# Fitting a nanobody to the toxin ParE

The site considered here on ParE, a toxin from Rhodobacterales, mixes aromatic side chains on helices with charged ones on loops. Covering a ring tends to be favorable, but stripping water from a charge has a cost, and a binder must deal with both on one surface.

ParE sequence: MSNVQFTNAARKDLREIFTYTTKTWGIVQARQYSEQLKQHTIAIGELRAHSKPILGASADVHQSHCRKHIFVFERKGDKVLIVRILHEAMDIPRHLKLDS

Starting nanobody (VHH): EVQLVESGGGLVQPGGSLRLSCAASGFTVRDYYMAWFRQAPGKEREFVAESTRRGRLHYGASVVGRFTMSRDDSKNTVYLQMNSLRAEDTAVYYCAAEVYLGGGRASGYWGQGTLVTVSS

Here is the predicted structure of the unmutated complex.
Amino acid sequence: MSNVQFTNAARKDLREIFTYTTKTWGIVQARQYSEQLKQHTIAIGELRAHSKPILGASADVHQSHCRKHIFVFERKGDKVLIVRILHEAMDIPRHLKLDS
Amino acid sequence: EVQLVESGGGLVQPGGSLRLSCAASGFTVRDYYMAWFRQAPGKEREFVAESTRRGRLHYGASVVGRFTMSRDDSKNTVYLQMNSLRAEDTAVYYCAAEVYLGGGRASGYWGQGTLVTVSS
């Protein structure tokens, strides 16, 4: 069973997604969208989510699409670390921040 | 200035098909997130389908395999082809568009909705 954890940046990303989705679409839609993101996290940890490497990043860094967002994560063995959750319109390399 | 106008709703028998249209103005559908949602009486508005800016398609679990979203950039219009309709698909269907503003901000727009009734 994979152990899935989040960086502080990824936790902040989730809070910001909930905040702007609530302002833009209302609380009902924000709650439903957050549940989809949570289910996608589970799918990543269970190797059920489509993912691919990020060009120009280290070999262990992958991306996986969920709705309007891209999960950026590291996989080492059975451990998954969610590094960022970015809107697909963002320039992923510019916004990618590895633990420093 | 942003407008989304749905059309194509109506009464249809179970197993039948309908095609919904959403004509957009004030922005280019090619560059934006376009989506379909639906709301049955007494229920929360639920996700049906979306097309991302790069054309990635996602569907709600209850409609995957039966509904197909597409777009015609020359008419600035998106479509929802609904096949194998069931009574449970009865709802007001809404077109939606999201304009991402950067910095974790977005603007969203709903259309007025078009009613689909699936009944024998």
């Amino acid at each position: 069973m994979s152990n899935v954890q989040f960086t502080n940046a990824a936790r902040k990303d989730l809070r910001e997604i909930f905040t702007y989705t609530t302002k833009t679409w209302g609380i009902v839609q924000a709650r439903q969208y957050s549940e989809q993101l949570k289910q996608h996290t589970i799918a990543i940890g269970e190797l059920r989510a489509h993912s691919k490497p990020i060009l120009g990043a280290s070999a262990d860094v992958h991306q996986s699409h969920c709705r309007k967002h891209i999960f950026v994560f590291e996989r080492k063995g059975d451990k998954v670390l969610i590094v960022r959750i970015l809107h697909e319109a963002m320039d992923i390399p510019r916004h990618l921040k590895l633990d420093s | 200035e942003v407008q989304l106008v749905e059309s194509g709703g109506g009464l249809v028998q179970p197993g039948g098909s309908l095609r919904l249209s959403c004509a957009a103005s004030g922005f280019t559908v090619r560059d934006y997130y376009m989506a379909w949602f639906r709301q049955a009486p007494g229920k929360e508005r639920e996700f049906v389908a979306e097309s991302t800016r790069r054309g990635r398609l996602h569907y709600g679990a209850s409609v995957v395999g039966r509904f197909t979203m597409s777009r015609d950039d020359s008419k600035n219009t998106v479509y929802l082809q609904m096949n194998s309709l069931r009574a449970e698909d009865t709802a007001v269907y809404y077109c939606a568009a999201e304009v991402y503003l950067g910095g974790g901000r977005a603007s969203g727009y709903w259309g007025q909705g078009t009613l689909v009734t699936v009944s024998s």

Every structure here is computed, and every binding outcome is inferred from those models without any measurement. Numbering runs sequentially along each chain, with no antibody scheme. Each trial mutates the reference, the best design so far, and its mutations are carried forward only if the prediction improves.

## 1. T52N + Y100Q

The nanobody's Thr52, in CDR2, rests against ParE's Glu88, while its Tyr100, in CDR3, lies on ParE's His87, Ala89 and Met90. Is the T52N + Y100Q variant expected to keep, gain or lose binding?

It is likely to lose a great deal, and the nanobody can no longer be placed reliably. Removing the aromatic ring may be costly, but the effects of the two mutations cannot be separated.

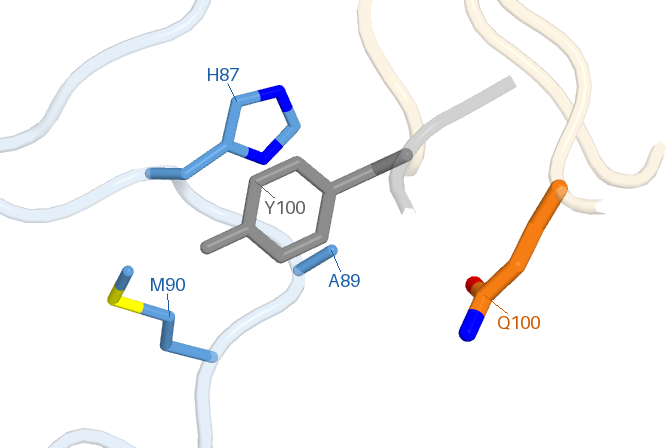
Y100Q overlaid on the reference pose near ParE's His87, Ala89 and Met90, with the old side chain gray, the new one orange and target residues blue. In every panel, a dashed line is a polar contact in that particular model; the description keeps to bonds found in a majority of the models.

## 2. E98Y

Glu98 in CDR3 lies against ParE's Trp25 and Lys68, forming a hydrogen bond with the first and a salt bridge with the second. True or false: compared with the reference, E98Y changes predicted binding very little.

False; it deteriorates sharply, leaving no trustworthy pose. Tyrosine can form hydrogen bonds, but it is bulkier and lacks the negative charge that probably suits this lysine.

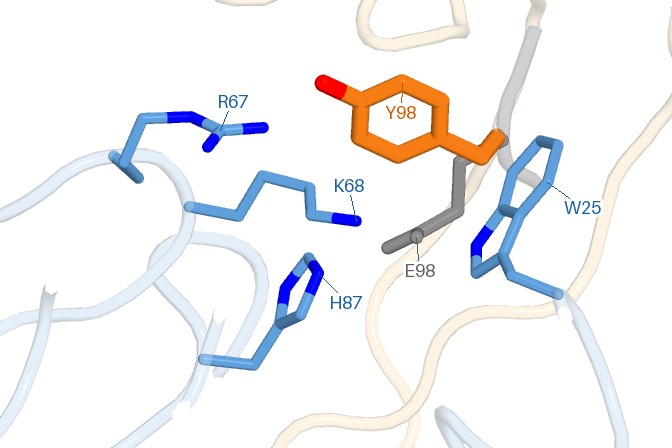
E98Y on the reference pose, with ParE's Trp25, Arg67, Lys68 and His87.

## 3. V99A

Val99 in CDR3 makes no consistent contact with ParE. Is V99A expected to increase affinity?

Yes, an increase is expected, and V99A enters the reference. Ala99 has no regular partner either, but the nanobody's Arg54 gains a hydrogen bond to the backbone of ParE's Glu88. The benefit seems indirect, perhaps because a smaller side chain lets the loops settle differently.

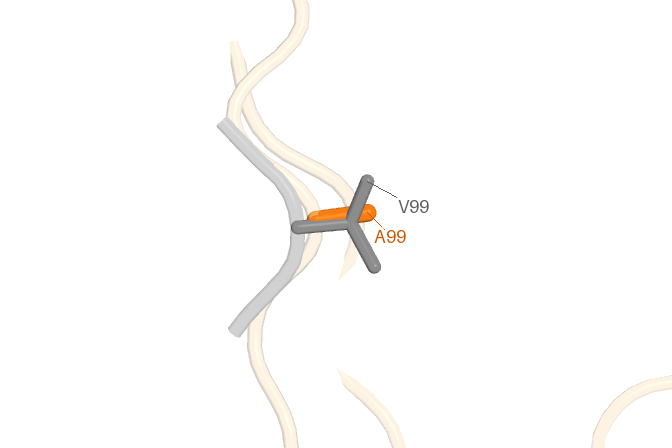
V99A, with no ParE residue near enough to draw.

## 4. R54K + E98Y

Arg54 in CDR2 touches ParE's Glu88 and bonds to its backbone. The nanobody's Glu98 now hydrogen-bonds to ParE's Trp25 and His87 while pairing with Lys68. Should we expect R54K + E98Y to keep, gain or lose binding?

A large loss is likely, and no dependable pose emerges. E98Y alone does similar harm in trial 2, so it may be explanation enough, and the effect of R54K remains unknown.

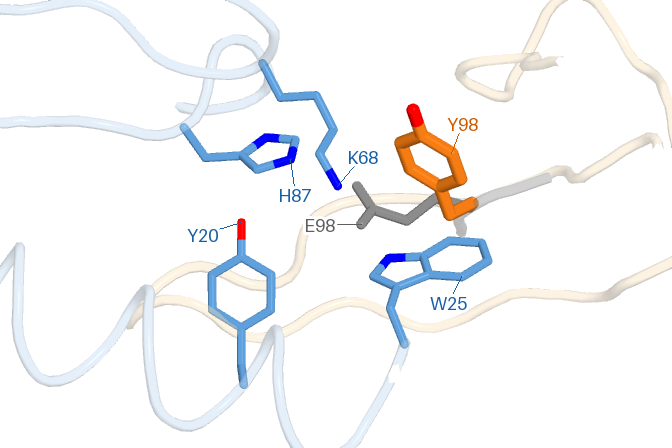
E98Y on the reference pose, with ParE's Tyr20, Trp25, Lys68 and His87.

## 5. G108V

Gly108 in CDR3 only grazes ParE's Thr24 and Trp25. True or false: G108V makes little difference to modelled binding.

True, so the reference stays. Val108 fits against both residues, and the nanobody's Tyr33 and Phe37 also reach Trp25, but its Ala106 loses a backbone hydrogen bond to ParE's Thr24. The added packing and the lost bond may roughly cancel.

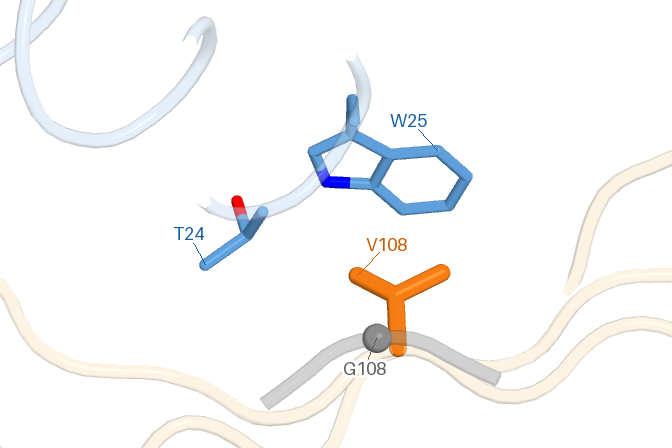
G108V beside ParE's Thr24 and Trp25.

## 6. E50W

Glu50 in CDR2 lies against ParE's Arg67 and forms a salt bridge with it. Is E50W expected to raise affinity?

No; a steep decrease is expected, and the placement of the nanobody becomes uncertain. Tryptophan can stack on arginine, but here a large neutral ring apparently cannot replace the charge pair.

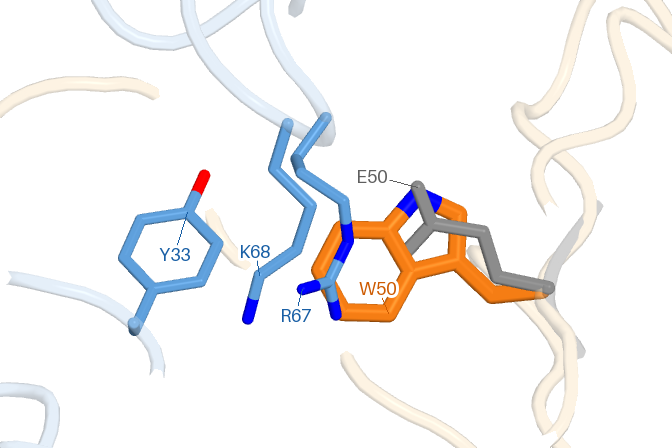
E50W on the reference pose, with ParE's own Tyr33, Arg67 and Lys68.

## 7. E98W

The nanobody's Glu98 links ParE's Trp25, His87 and Lys68 through hydrogen bonds and a salt bridge. Is the E98W variant likely to keep, gain or lose binding?

It is likely to lose heavily, with no convincing pose. Tryptophan and tyrosine both add bulk and remove the charge, and either change could account for their shared result.

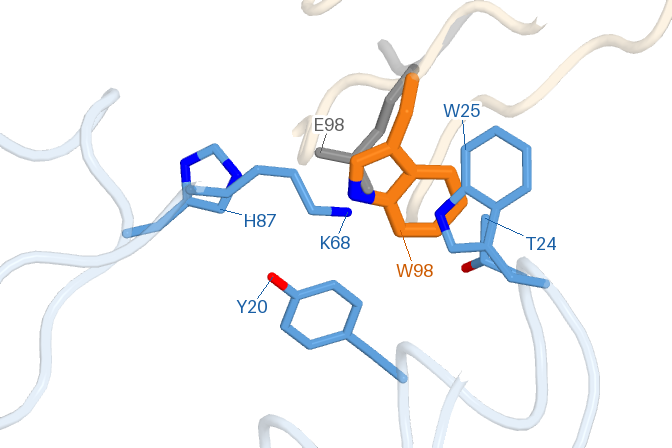
E98W on the reference pose, with ParE's Tyr20, Thr24, Trp25, Lys68 and His87.

## 8. A106G

Ala106 in CDR3 sits against ParE's Tyr20, and its backbone hydrogen-bonds to ParE's Thr24. True or false: A106G leaves predicted binding much as it is.

False; it improves, and A106G joins V99A in the reference. Gly106 only brushes those residues, but the nanobody's Tyr100 now meets ParE's Tyr20, and its Tyr33 meets ParE's His87 and Glu88. Meanwhile, the nanobody's Arg53 and Arg54 lose hydrogen bonds to Glu88, and its Glu98 stops packing against ParE's Lys68. Glycine's backbone freedom may allow a better overall fit.

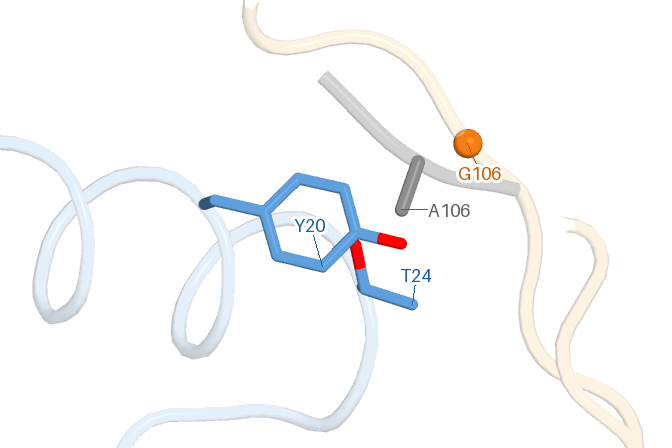
A106G beside ParE's Tyr20 and Thr24.

## 9. E50D

The nanobody's Glu50 pairs with ParE's Arg67, and aspartate offers the same charge on a chain one carbon shorter. Is E50D expected to increase affinity?

No; a large decrease is expected. The nanobody moves, Asp50 hydrogen-bonds to the backbone of ParE's Gly77, and the nanobody's Tyr33 leaves ParE's His87 and Glu88. Taken with E50W, this suggests that the position needs both charge and reach.

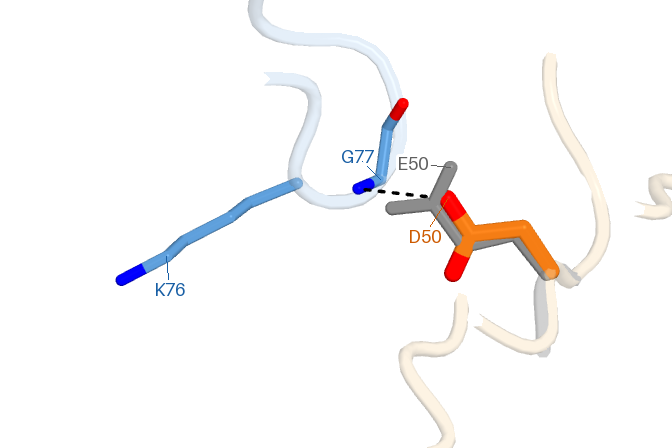
E50D near ParE's Lys76 and Gly77, with the reference laid onto the variant's pose.

## 10. G104V

Gly104 in CDR3 lightly touches ParE's Tyr20 and Lys23. Would you expect G104V to keep, gain or lose binding?

A severe loss is predicted, and the complex has no reliable arrangement. A branched side chain may crowd the target helix or disfavor a bend that glycine permits.

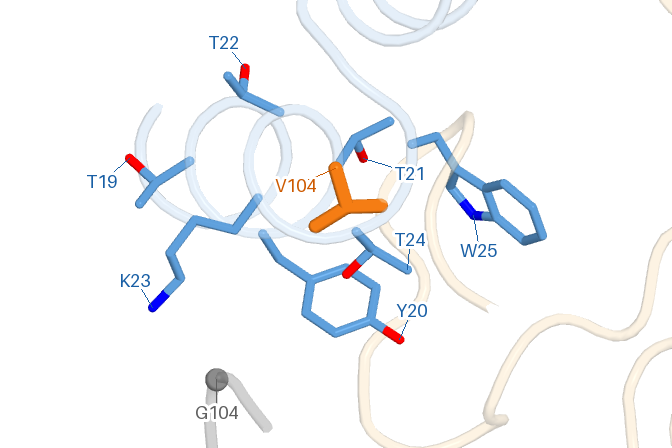
G104V on the reference pose, with ParE's Thr19 through Trp25.

## 11. Y33N

The nanobody's Tyr33, in CDR1, contacts ParE's Lys68, His87 and Glu88, hydrogen-bonding to the last. True or false: Y33N hardly alters computed binding.

False; it falls greatly, and no clear pose remains. Asparagine is polar too, but probably too short to span the surface that the ring covers.

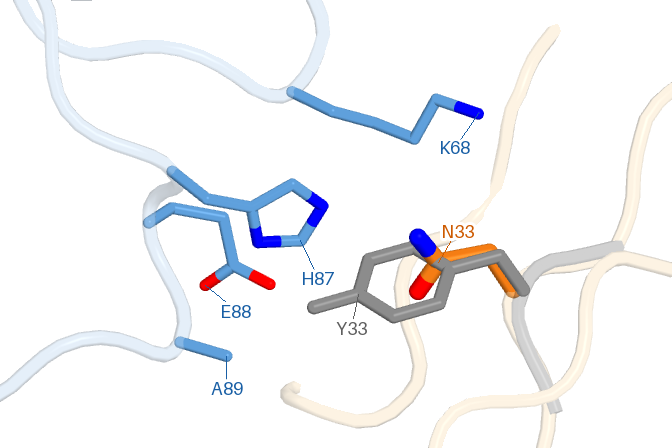
Y33N on the reference pose, with ParE's Lys68, His87, Glu88 and Ala89.

## 12. Y33K + G108N

The nanobody's Tyr33 lies among ParE's Lys68, His87 and Glu88, while its Gly108 skims ParE's Thr24 and Trp25. Is Y33K + G108N expected to strengthen binding?

No; much weaker binding is expected, without a credible pose. Lysine could in principle pair with Glu88, but it lacks the ring and brings a like charge near Lys68. That reading fits trial 11, although G108N may contribute too.

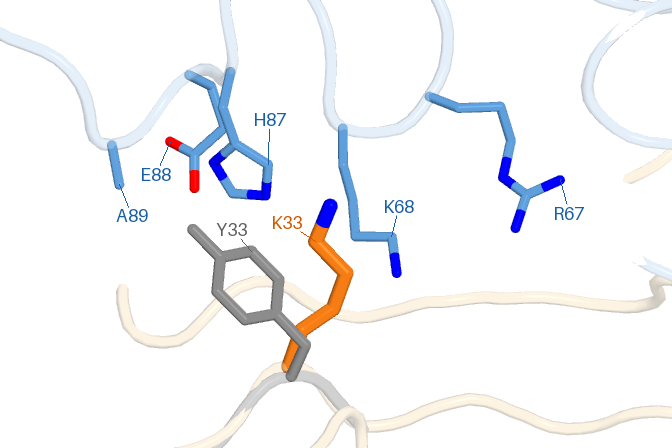
Y33K on the reference pose, with ParE's Arg67, Lys68, His87, Glu88 and Ala89.

## 13. R56I

Arg56 in CDR2 rests on ParE's His65 and hydrogen-bonds to it. Is the R56I variant expected to keep, gain or lose binding?

It is likely to lose binding. The nanobody repositions, with Ile56 against ParE's Val83, Leu96 and Leu98. Isoleucine's side chain cannot make the hydrogen bond, and its new hydrophobic contacts apparently do not compensate.

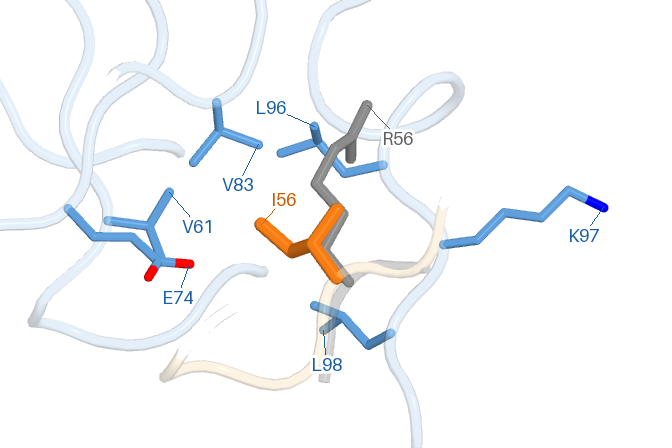
R56I near ParE's Val83, Leu96 and Leu98, with the reference laid onto the variant's pose.

## 14. R105G

Arg105 in CDR3 has only glancing contact with ParE's Tyr20. True or false: R105G changes predicted binding very little.

False; it deteriorates. Gly105 faintly touches ParE's Tyr20 and Lys23, so the contacts do not explain the decline. Another glycine may leave this glycine-rich loop too loose.

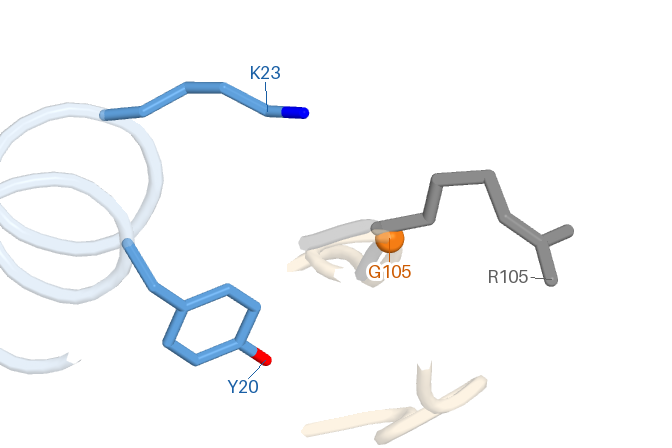
R105G beside ParE's Tyr20 and Lys23.

## 15. G108Q

The nanobody's Gly108 sits just within reach of ParE's Thr24 and Trp25. Is G108Q expected to increase affinity?

No; a large decrease is expected. Yet Gln108 lies against both residues and hydrogen-bonds to the backbone of Thr24, while the nanobody's Phe37 gains contact with Trp25. These contacts leave the result unexplained, a reminder that touching more of the target need not improve a design.

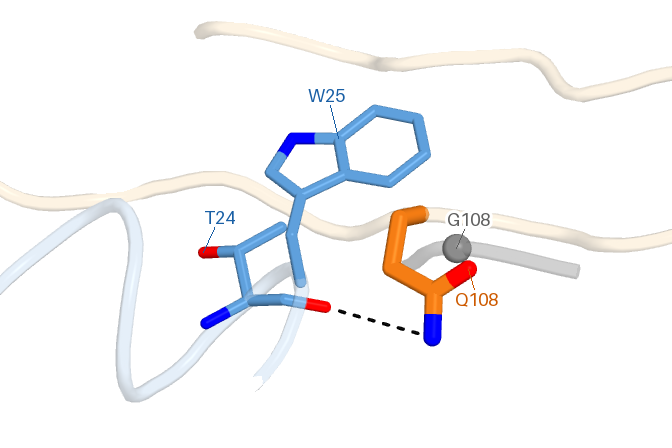
G108Q beside ParE's Thr24 and Trp25.

## 16. Y109K

Tyr109, at the end of CDR3, scarcely meets ParE's Trp25. Should Y109K be expected to keep, gain or lose binding?

A major loss is likely, and the nanobody finds no well-defined position. With so little direct contact at stake, the ring may matter by supporting the nanobody's own loop.

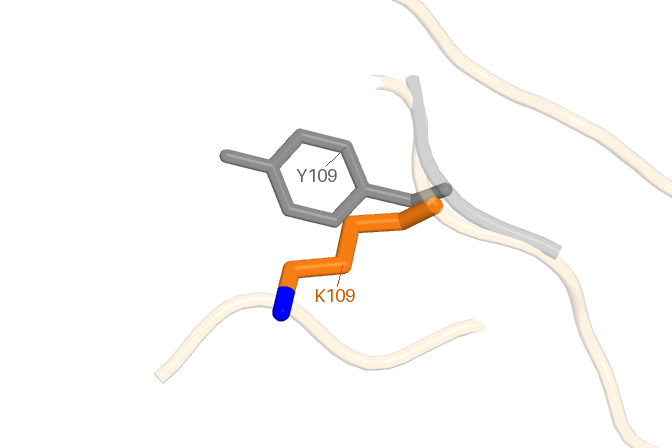
Y109K on the reference pose, with no ParE residue near enough to draw.

## 17. G104Y

The nanobody's Gly104 brushes past ParE's Tyr20 and Lys23. True or false: G104Y has little effect on modelled binding.

False; it worsens greatly, and the pose is unresolved. Valine and tyrosine differ in shape but fare alike, suggesting that this position depends on glycine's small size or flexibility.

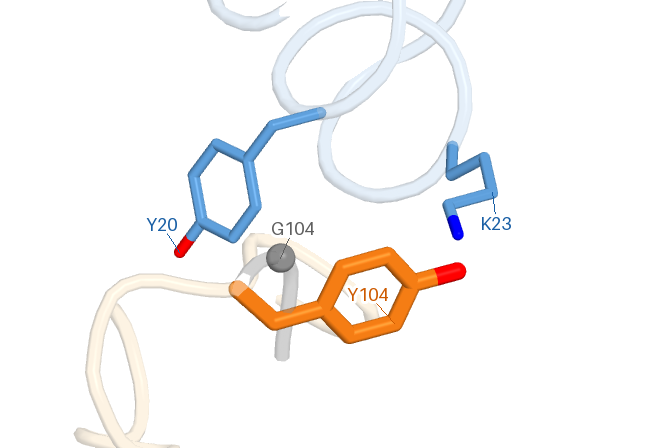
G104Y on the reference pose, with ParE's Tyr20 and Lys23.

## 18. H58N + G108V

His58 in CDR2 leans on ParE's Arg67, while Gly108 in CDR3 grazes ParE's Thr24 and Trp25. Is H58N + G108V expected to raise affinity?

Yes, an increase is expected, and both mutations enter the reference. Asn58 hardly reaches Arg67, while Val108 settles against Thr24 and Trp25. The nanobody also gains packing from Phe37 and a hydrogen bond from Glu98, both to ParE's Trp25, and its Thr52 bonds to ParE's Glu88.

Better enclosure of the tryptophan may help, although G108Q shows that added contact there is not sufficient. G108V alone is neutral on the earlier reference and H58N is never tried alone, so neither can take the credit.

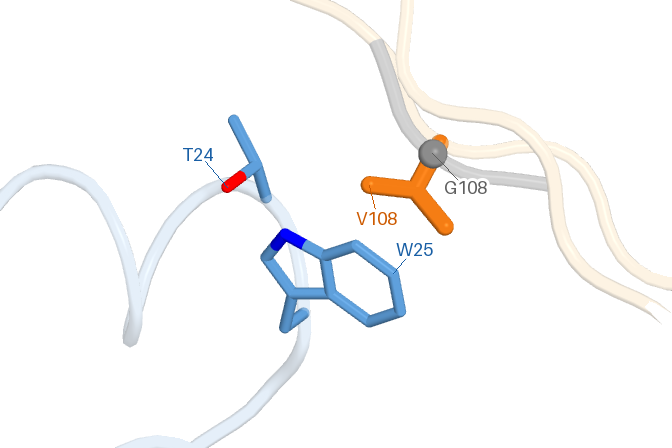
G108V with ParE's Thr24 and Trp25.

## 19. S107G

Ser107 in CDR3 makes faint contact with ParE's Tyr20 and Thr24. Is the S107G variant likely to keep, gain or lose binding?

It is likely to lose a great deal. The nanobody changes position, leaving Gly107 in marginal contact with ParE's His50 and Ser51. Serine may help hold the loop's shape next to the flexible Gly106.

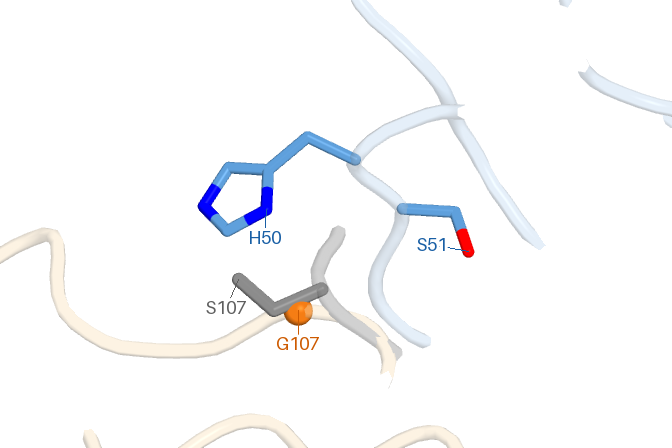
S107G near ParE's His50 and Ser51, with the reference laid onto the variant's pose.

## What ParE asks of a binder

The best design overall carries H58N + V99A + A106G + G108V. It is predicted to bind far better than the starting nanobody, and its interface is modelled with confidence.

Final sequence: EVQLVESGGGLVQPGGSLRLSCAASGFTVRDYYMAWFRQAPGKEREFVAESTRRGRLNYGASVVGRFTMSRDDSKNTVYLQMNSLRAEDTAVYYCAAEAYLGGGRGSVYWGQGTLVTVSS

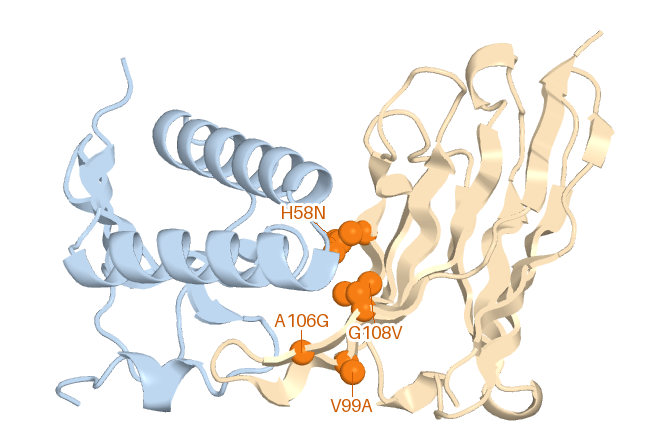
The whole final complex, with ParE pale blue, the nanobody pale orange and the side chains that differ from the start as orange spheres.

The predictions favor glutamates at nanobody positions 50 and 98, paired with ParE's Arg67 and Lys68 respectively. They also favor tyrosine at position 33, which in the final model packs against ParE's Trp25 and Lys68 and hydrogen-bonds to Arg67, and arginine at position 56, bonded to ParE's His65.

ParE's Trp25 is further enclosed by the nanobody's nonpolar Phe37, Ala96, Val108 and Trp110. The nanobody's Tyr100 covers ParE's Tyr20 and His87, while its Thr52 and Arg54 hydrogen-bond to the target loop bearing Glu88. From the framework, Glu44 and Arg45 add hydrogen bonds to the target helix bearing Gln29 and Gln32. Most of these supporting positions are never varied alone, so their requirements are less certain.

In CDR3, the predictions favor small residues at particular places: alanine at 99 and glycine at 104 and 106. They also favor keeping Arg105, Ser107 and Tyr109, although these have little contact with the target. Valine at 108 shows a benefit only in the design that also has Asn58 and Gly106.

The predictions argue against aromatic replacements for either key glutamate, a shorter acid at 50, loss of the ring at 33 or 109, isoleucine at 56, bulk at 104, glutamine at 108, and extra glycines at 105 or 107.